# Mutating a nanobody against a GIY-YIG domain-containing protein

The target is a GIY-YIG domain-containing protein: MKYIDDLIEYCNQAKAAKPVQTFELTNLSQLESLTHGIYIIEQVDGDIEQTFADLSAFKKTKARACPKLNRPSSVMYVGSSTTGLKKRIVQHLGDGPKQTYALHLSHWFRGKYRITIRVYSESPEVIQIIEDAISFDLAPAFGKQGGNNK

The starting nanobody, numbered sequentially along its chain: EVQLQASGGGLVQAGGSLRLSCAASGRTDDIAAWAWFRQAPGKEREFVTAIHVFKPRTSYTDSVKGRFTISRDNAKNTVYLEMNSLKPEDTAVYYCATSNNLNLTNVDLPGEWDYWGQGTQVTVSS

Backbone model:
């Protein structure tokens, strides 16, 4: 069964994978040549219950497409990109289209956040499995958690 | 690299109004904050106002609060300074600046800003 053999191989690669670099994002130019990576957006200090309520209220305005609400956590979002990491981060920061599902932070979040970038050399299929695993473990307040697309 | 062009300065009577513009070109998608500074003859460059791109935060020096307003257009490559109730003390060369730092906190320090425009002269007569 070639399809199942491929999935097993991707999982083996994901399990063994290490990021080739990890850094805290301070300047968007750090992402200029990066297409493949996983990002973790965290609230730094502040009230996680208030942050959860604030995005819930912003989402109800329907001004912008917001991710699903899970439960309060200092980890706000876990995601990846294999085609344009800078563009995806900019969407979360609030400078993307209103119909794009993202945090849209500049429109509602007044606290401090930290964005950690983990760069991987693996294929898009392997990176998706790594993201699923990280998001399952970190249980972010918003967005997909684990491998369930529904 | 960002290039900035400030415009809109001129001579105005005390109590009057001016609108300054700062247009950016080059790598404008890295800009995380904008500022206006001013420098009067014989004085050090001083902070006027700043606006953050990715945070809902603006800052003003105390002497201009309520009189000056910074805004950014939807194209995100231009900022404006609306100056009302102008005083002779506002006479200076006004400089715009940008920073690529997402976490900029010391907005009043000129060394924190990455790129500078050439400035535009504002003269307020009594």
């Amino acid at each position: 069964m070639k399809y199942i053999d491929d999935l097993i191989e991707y999982c083996n690669q994901a399990k063994a994978a290490k990021p080739v670099q990890t850094f805290e994002l301070t300047n968007l130019s750090q992402l200029e040549s990066l297409t493949h990576g996983i990002y973790i957006i965290e609230q730094v200090d502040g009230d996680i219950e208030q942050t959860f309520a604030d995005l819930s209220a912003f989402k109800k305005t329907k001004a912008r497409a917001c991710p699903k609400l899970n439960r309060p956590s200092s980890v706000m979002y876990v995601g990846s990109s294999t085609t344009g990491l800078k563009k995806r981060i900019v969407q979360h920061l609030g400078d993307g289209p209103k119909q794009t599902y993202a945090l849209h932070l500049s429109h509602w979040f007044r606290g401090k956040y930290r964005i950690t970038i983990r760069v991987y050399s693996e294929s898009p299929e392997v990176i998706q499995i790594i993201e699923d695993a990280i998001s399952f473990d970190l249980a972010p307040a918003f967005g997909k958690q684990g491998g369930n697309n529904k | 690299e960002v290039q900035l062009q400030a415009s809109g300065g001129g001579l105005v009577q005390a109590g009057g109004s001016l609108r300054l513009s700062c247009a950016a070109s080059g790598r404008t998608d890295d800009i995380a904050a904008w500022a206006w500074f001013r420098q009067a003859p014989g004085k050090e460059r001083e902070f006027v106002t700043a606006i953050h791109v990715f945070k809902p935060r603006t800052s003003y020096t105390d002497s201009v609060k309520g009189r000056f307003t910074i805004s950014r257009d939807n194209a995100k490559n231009t900022v404006y300074l609306e100056m009302n109730s102008l005083k002779p003390e506002d006479t200076a060369v006004y400089y715009c600046a940008t920073s690529n730092n997402l976490n900029l906190t010391n907005v009043d320090l000129p060394g924190e800003w990455d790129y500078w425009g050439q400035g535009t002269q504002v003269t307020v007569s009594s």

All structures and binding effects here are computed, not measured, and may be mistaken.

## Asp30Asn and Asn100Asp

The binder's Asp30, in CDR1, rests against target Ser29 and forms a salt bridge with Lys86, but lies near the like-charged Glu32. Asn100, in CDR3, only grazes target Thr26, Asn27 and Leu28. Which word fits this mutant's predicted binding: stronger or weaker?

Stronger, and it becomes the template, the design on which further mutations are made. Asn30 hydrogen-bonds to both Glu32 and Lys86 and touches Leu28 and Ser29. Asp100 stays peripheral, while binder Leu102 gains contact with Asn27. A neutral amide plausibly suits a spot between opposite charges, though neither mutation is tested alone.

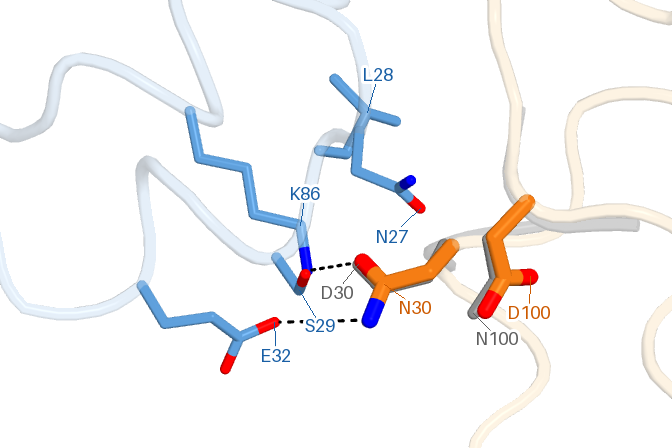
Asp30Asn and Asn100Asp near target Asn27, Leu28, Ser29, Glu32 and Lys86, with old side chains gray, new ones orange and target residues blue. Only one of the repeated predictions is pictured each time, with dashes for its possible hydrogen bonds; the text goes by what most predictions agree on, which may be fewer bonds.

## Asn103Tyr

Asn103, in CDR3, brushes target Glu24, Leu25, Thr26 and Tyr113. Is the tyrosine mutant predicted to bind more strongly or more weakly than the template?

More weakly, so Asn103 stays. Tyr103 hydrogen-bonds to the Leu25 backbone and leans on Thr26 and Tyr113, but binder Arg57 loses its bond to target Arg110, and Leu102 its contact with Asn27. Fitting the ring may shift the neighboring loops.

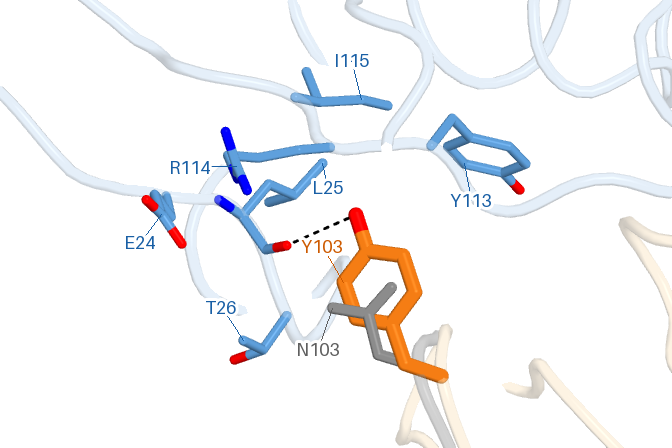
Asn103Tyr with target Glu24, Leu25, Thr26 and Tyr113.

## Phe54Leu and Leu102Pro

Phe54, in CDR2, lies against target Leu28, Leu93 and Asp95 and makes a backbone hydrogen bond to Tyr113. Leu102 covers target Leu25 through Leu28 and pairs backbone to backbone with Thr26. Do these mutations strengthen or weaken the modelled grip?

They weaken it greatly and are dropped. The mutant cannot be placed reliably on the target. Leucine may fill the ring's space poorly, and proline, lacking a backbone NH, may disrupt the Thr26 pairing. Either could be responsible.

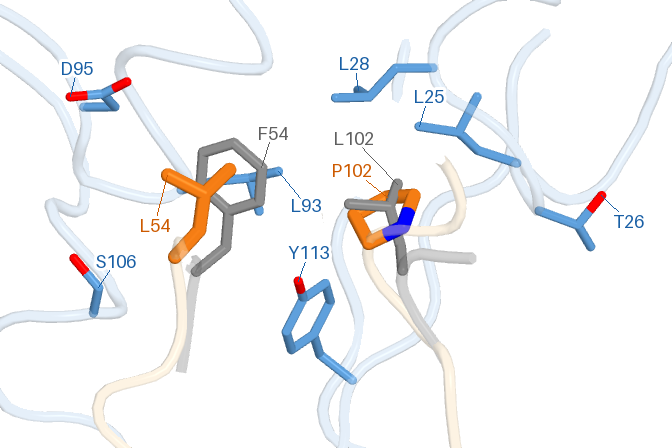
Leu102Pro and Phe54Leu with target Leu25, Thr26, Leu28, Leu93 and Tyr113.

## Phe54Val and Leu102Ile

Here the ring beside target Leu28 and Leu93 and the leucine along Leu25 to Leu28 both become beta-branched. Would you regret ordering this mutant, going by predicted binding?

Probably, since it gets worse, and the template stands. Ile102 keeps most of leucine's contacts, including the Thr26 pairing, but Val54 reaches only Leu93. Binder Pro56 and Arg57 lose their hydrogen bonds to Arg110, while binder Val53 and Arg72 pick up Asp95. This suggests that CDR2 resettles around the smaller residue, although Ile102 may contribute.

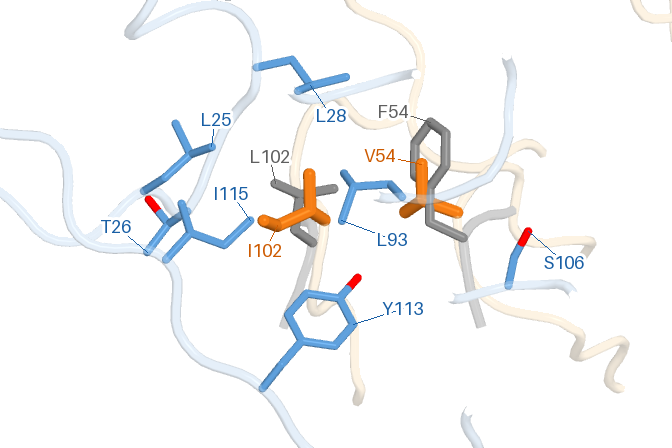
Leu102Ile and Phe54Val with target Leu25, Thr26, Leu28, Leu93 and Tyr113.

## Arg57Lys and Leu102Asp

Arg57, in CDR2, hydrogen-bonds to the backbone of target Arg110, and Leu102 sits against target Leu25 to Leu28. Stronger or weaker: which describes the predicted binding now?

Far weaker, and neither mutation is kept. No dependable binding arrangement emerges. Pressing a carboxylate against leucines is the likelier problem, since it must shed water without a charged partner, but Lys57 cannot be cleared.

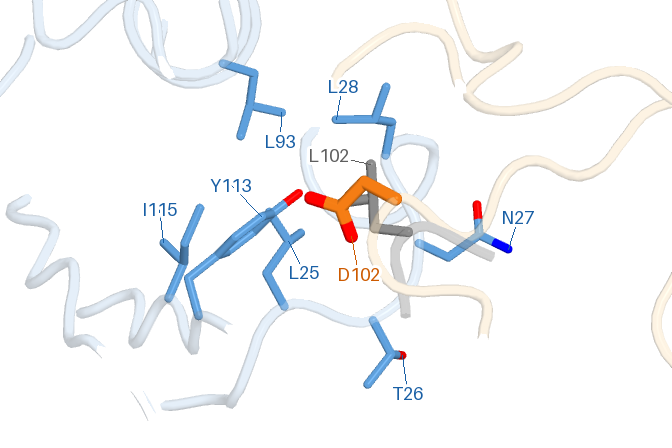
Leu102Asp with target Leu25, Thr26, Asn27 and Leu28.

## Arg27Leu and Pro56Leu

Arg27, in CDR1, forms a salt bridge with target Glu32. Pro56, in CDR2, nestles against target Ser106, Phe109 and Arg110, with a backbone hydrogen bond to the last. Is this mutant expected to be a stronger or weaker binder than the template?

Neither; it is about on par and is not adopted. Leu27 hardly reaches Glu32, Leu56 touches only Arg110, and binder Phe54 and Arg57 lose hydrogen bonds. New contacts from binder Asp100 to target Asn27 and Leu28 may compensate.

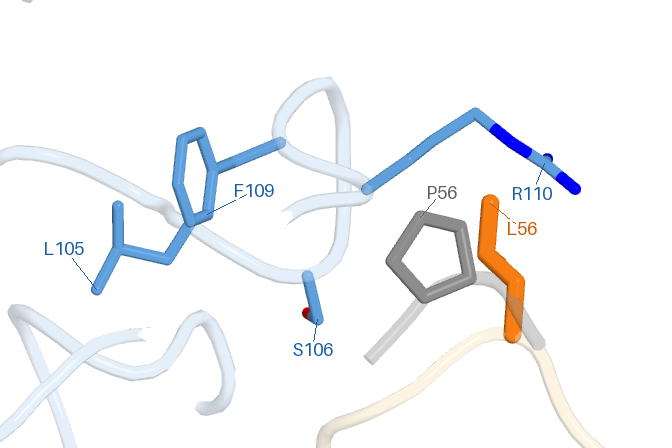
Pro56Leu with target Leu105, Ser106, Phe109 and Arg110.

## Asn30Lys

Asn30 touches target Leu28 and Ser29 and hydrogen-bonds to Glu32 and Lys86. Does lysine tighten or loosen the predicted hold?

It loosens it, so Asn30 remains. Lys30 forms a salt bridge with Glu32 but gives up the other contacts. Binder Asp100 gains hydrogen bonds, while CDR2 loses ties to Ser106, Phe109 and Tyr113. Either charge at position 30 probably pleases one of Glu32 and Lys86 and repels the other, whereas an amide can serve both.

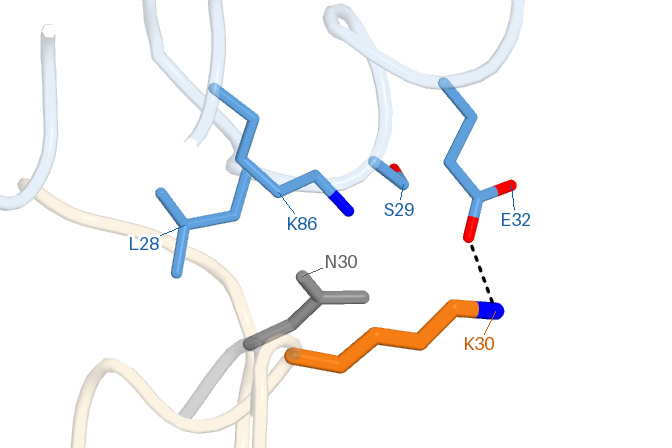
Asn30Lys with target Leu28, Ser29, Glu32 and Lys86.

## Phe54Pro and Asn103Tyr

Phe54 contacts target Leu28, Leu93, Asp95 and Tyr113, while Asn103 skims Glu24 to Thr26 and Tyr113. On predicted binding, is this an order you would regret?

Probably: binding gets much worse, with no credible bound position, and the mutant is discarded. Tyr103 alone does less harm, so Pro54 likely adds to the damage by removing the ring and constraining the backbone.

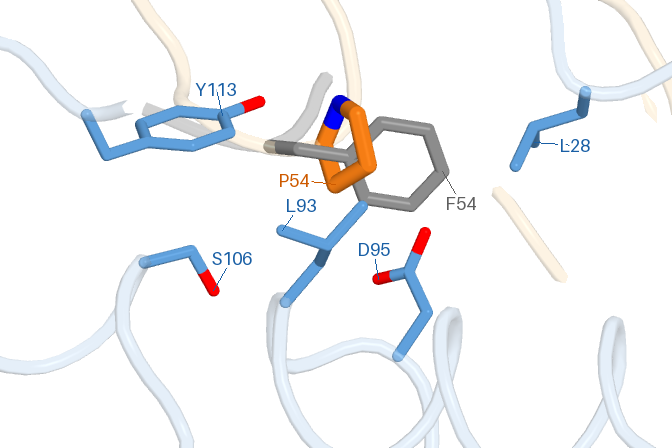
Phe54Pro with target Leu28, Leu93, Asp95 and Tyr113.

## Lys55Arg

Lys55, in CDR2, lies against target Tyr113. Would you call the arginine mutant's predicted binding stronger or weaker?

Neither; it is about equal, and Lys55 stays. Arg55 keeps the Tyr113 contact and adds a hydrogen bond to the Gly111 backbone. Both long side chains can rest on a ring, and the extra bond may merely replace one to water.

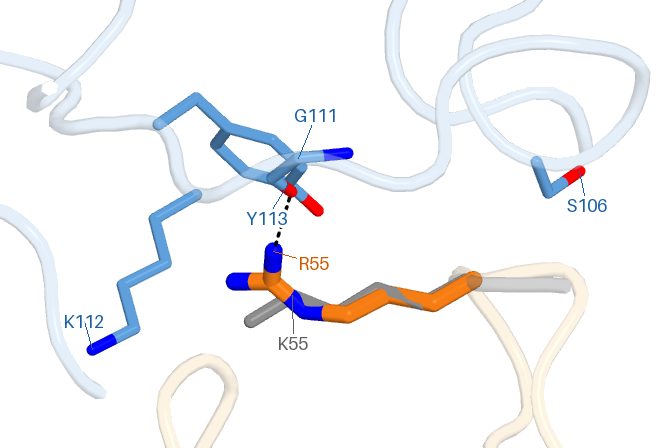
Lys55Arg with target Gly111, Lys112 and Tyr113.

## Asn101Gln

Asn101, in CDR3, makes only glancing contact with target Thr26 and Asn27. Does this mutant bind more or less strongly than the template in the prediction?

Neither; the two are roughly level, so the template is unchanged. Gln101 makes a backbone hydrogen bond to Asn27 while binder Leu102 loses touch with that residue, which looks like an even trade.

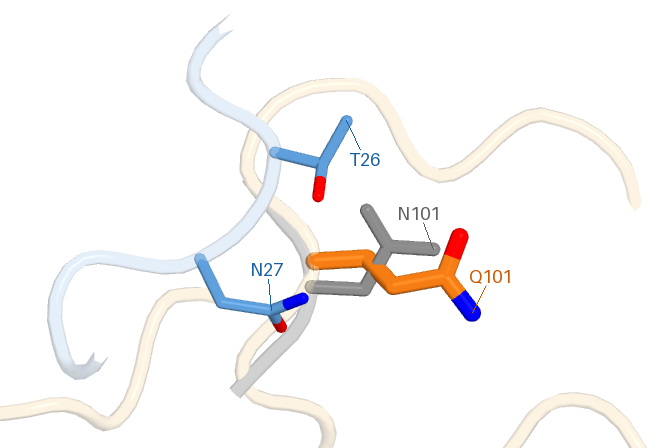
Asn101Gln with target Thr26 and Asn27.

## Arg57Ile

Arg57 reaches the target through its hydrogen bond to the Arg110 backbone. Does isoleucine weaken or strengthen the computed grip?

It strengthens it, and this mutant becomes the template. Ile57 scarcely meets Arg110, and binder Phe54 loses contact with Asp95, so the contacts do not explain the gain. Removing a positive charge near target Arg110 might help.

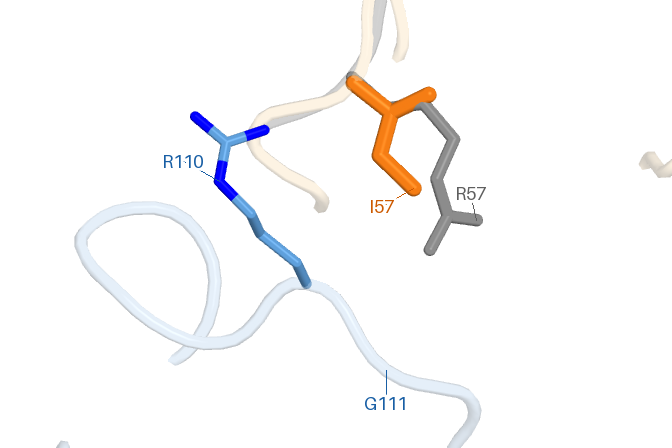
Arg57Ile with target Arg110 and Gly111.

## Thr105Asp

Thr105, in CDR3, has no lasting contact with the target. Would the binding prediction make you regret ordering aspartate here?

Not really; binding is essentially unchanged, and Thr105 is retained. Asp105 forms a salt bridge with target Lys112 and binder Ile57 settles against Arg110, but framework Asn74 loses its hydrogen bond to target Asp95. A salt bridge at the rim may be worth little in water.

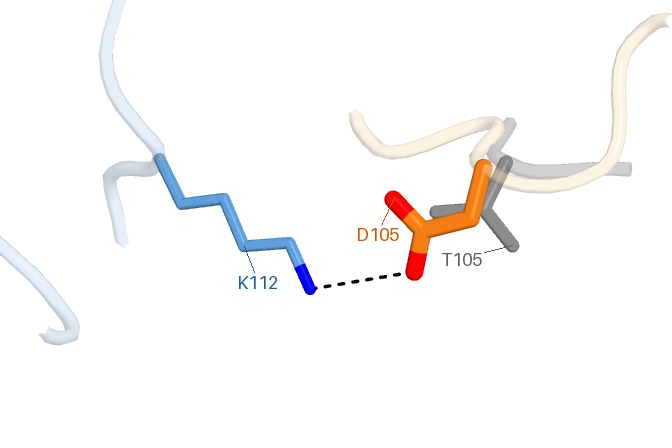
Thr105Asp with target Lys112.

## Pro56Asp

Pro56 fits against target Ser106, Phe109 and Arg110, and its backbone bonds to Arg110. Which is the word for this mutant's modelled binding, stronger or weaker?

Weaker, so proline stays. Asp56 gains a salt bridge with Arg110 but loses proline's close fit, and binder Phe54 loses its bond to Tyr113. Since leucine is tolerated alongside Arg27Leu, this spot seems to prefer a nonpolar side chain without strictly needing proline.

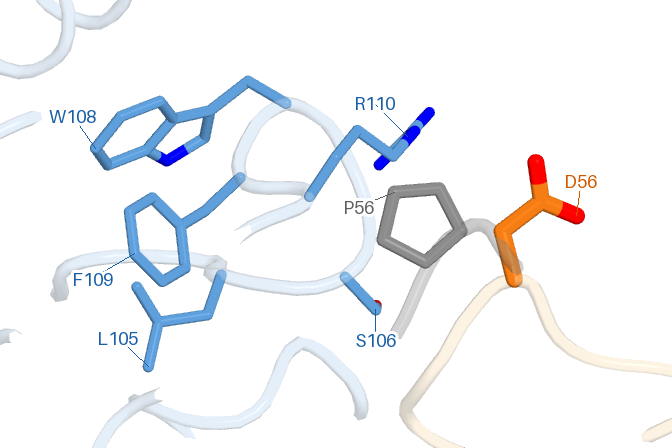
Pro56Asp with target Ser106, Trp108, Phe109 and Arg110.

## Asp29Tyr

Asp29, in CDR1, forms a salt bridge with target Lys86 while sitting near the like-charged Glu32. Is the tyrosine mutant a stronger or weaker predicted binder than the template?

Weaker, and it is set aside. Tyr29 only brushes Leu28 and Lys86. Binder Asn30 and Phe54 both lose contact with Leu28, and Asn30 with Ser29, although Asp100 gains hydrogen bonds. The lost salt bridge and added bulk probably outweigh any relief from Glu32.

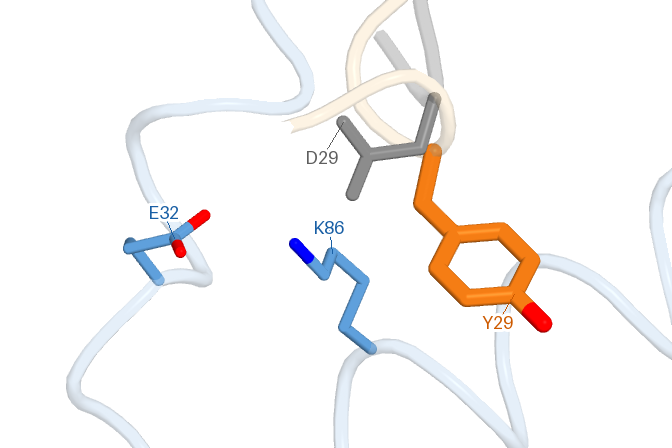
Asp29Tyr with target Glu32 and Lys86.

## Asp29Glu and Phe54Leu

Asp29 pairs with target Lys86, and Phe54 rests on target Leu28 and Leu93 while bonding to Tyr113. Is the predicted grip strengthened or weakened?

It is weakened severely, and both mutations are dropped. No trustworthy complex is found. Glutamate preserves the charge, and both mutants carrying Leu54 fare very poorly, so suspicion falls on the missing ring, without proof.

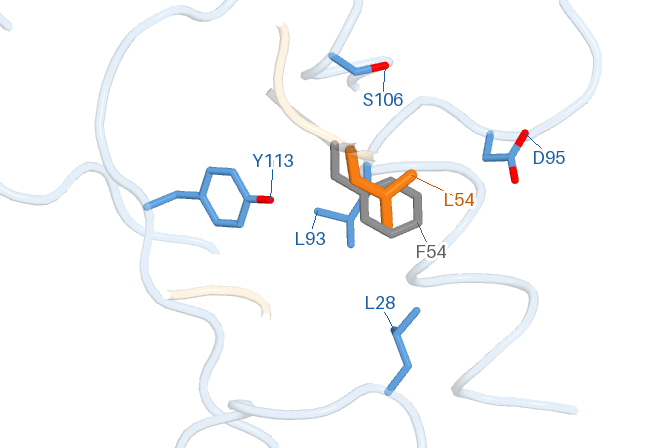
Phe54Leu with target Leu28, Leu93, Asp95 and Tyr113.

## Val53Tyr and Phe54Lys

Val53, in CDR2, just reaches target Ser106, and its neighbor Phe54 covers target Leu28 and Leu93. Judging by predicted binding, would you be sorry to have ordered this pair?

Probably; binding is far worse, and the template stands. The mutant's placement is too uncertain to read contacts from. Lysine would bring a charge against the leucines, and tyrosine might crowd the loop, but their effects cannot be separated.

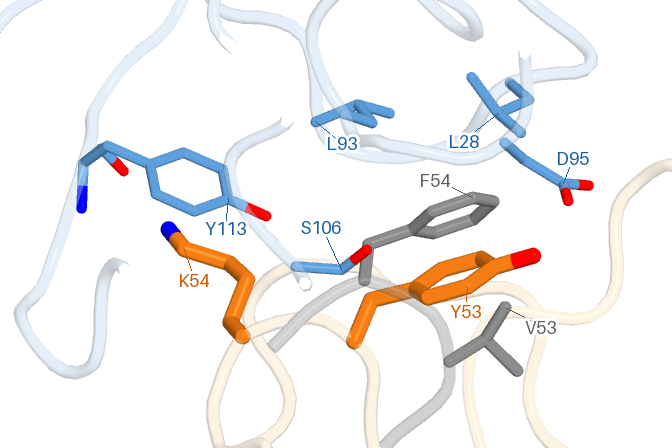
Phe54Lys and Val53Tyr, laid onto the template's pose, with target Leu28, Leu93, Ser106 and Tyr113.

## Gly111Glu

The binder's Gly111, in CDR3, makes no steady contact with the target. Is predicted binding stronger or weaker with glutamate?

Neither; it is about the same, and the mutation is not kept. Glu111 also stays clear of the target, which likely explains the indifference.

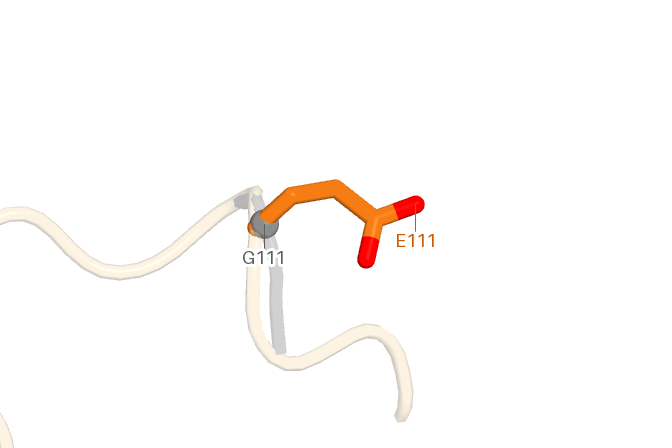
Gly111Glu, with no target residue close enough to draw.

## What this target wants from a binder

The best design carries Asp30Asn, Arg57Ile and Asn100Asp. It is predicted to bind better than the starting nanobody, with moderate confidence in the modelled interface.

Its sequence is: EVQLQASGGGLVQAGGSLRLSCAASGRTDNIAAWAWFRQAPGKEREFVTAIHVFKPITSYTDSVKGRFTISRDNAKNTVYLEMNSLKPEDTAVYYCATSDNLNLTNVDLPGEWDYWGQGTQVTVSS

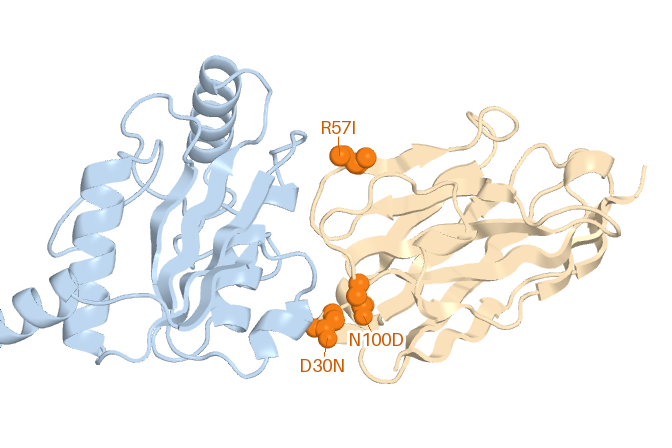
The final complex, with the target pale blue, the binder pale orange and side chains that differ from the start as orange spheres.

The predictions favor two hydrophobic anchors: binder Phe54 against target Leu28 and Leu93, and binder Leu102 along target Leu25 to Leu28, with its backbone paired to Thr26. Every mutant altering either fares worse, though each carries two mutations. Keeping the ring at 54 and avoiding proline or charge at both positions is the cautious reading.

Near target Glu32 and Lys86, the predictions favor a neutral amide at binder position 30 and aspartate over tyrosine at 29. In CDR2, they favor a long side chain at 55 against target Tyr113, a nonpolar residue at 56 against Ser106, Phe109 and Arg110, and isoleucine over arginine at 57. In CDR3, the small Asn103, which bonds to the target's Leu25 backbone in the final model, is preferred to tyrosine.

Avoid trading a close fit for a salt bridge. New ones from binder positions 30 and 56 come with weaker predicted binding, and the one from 105 brings no gain.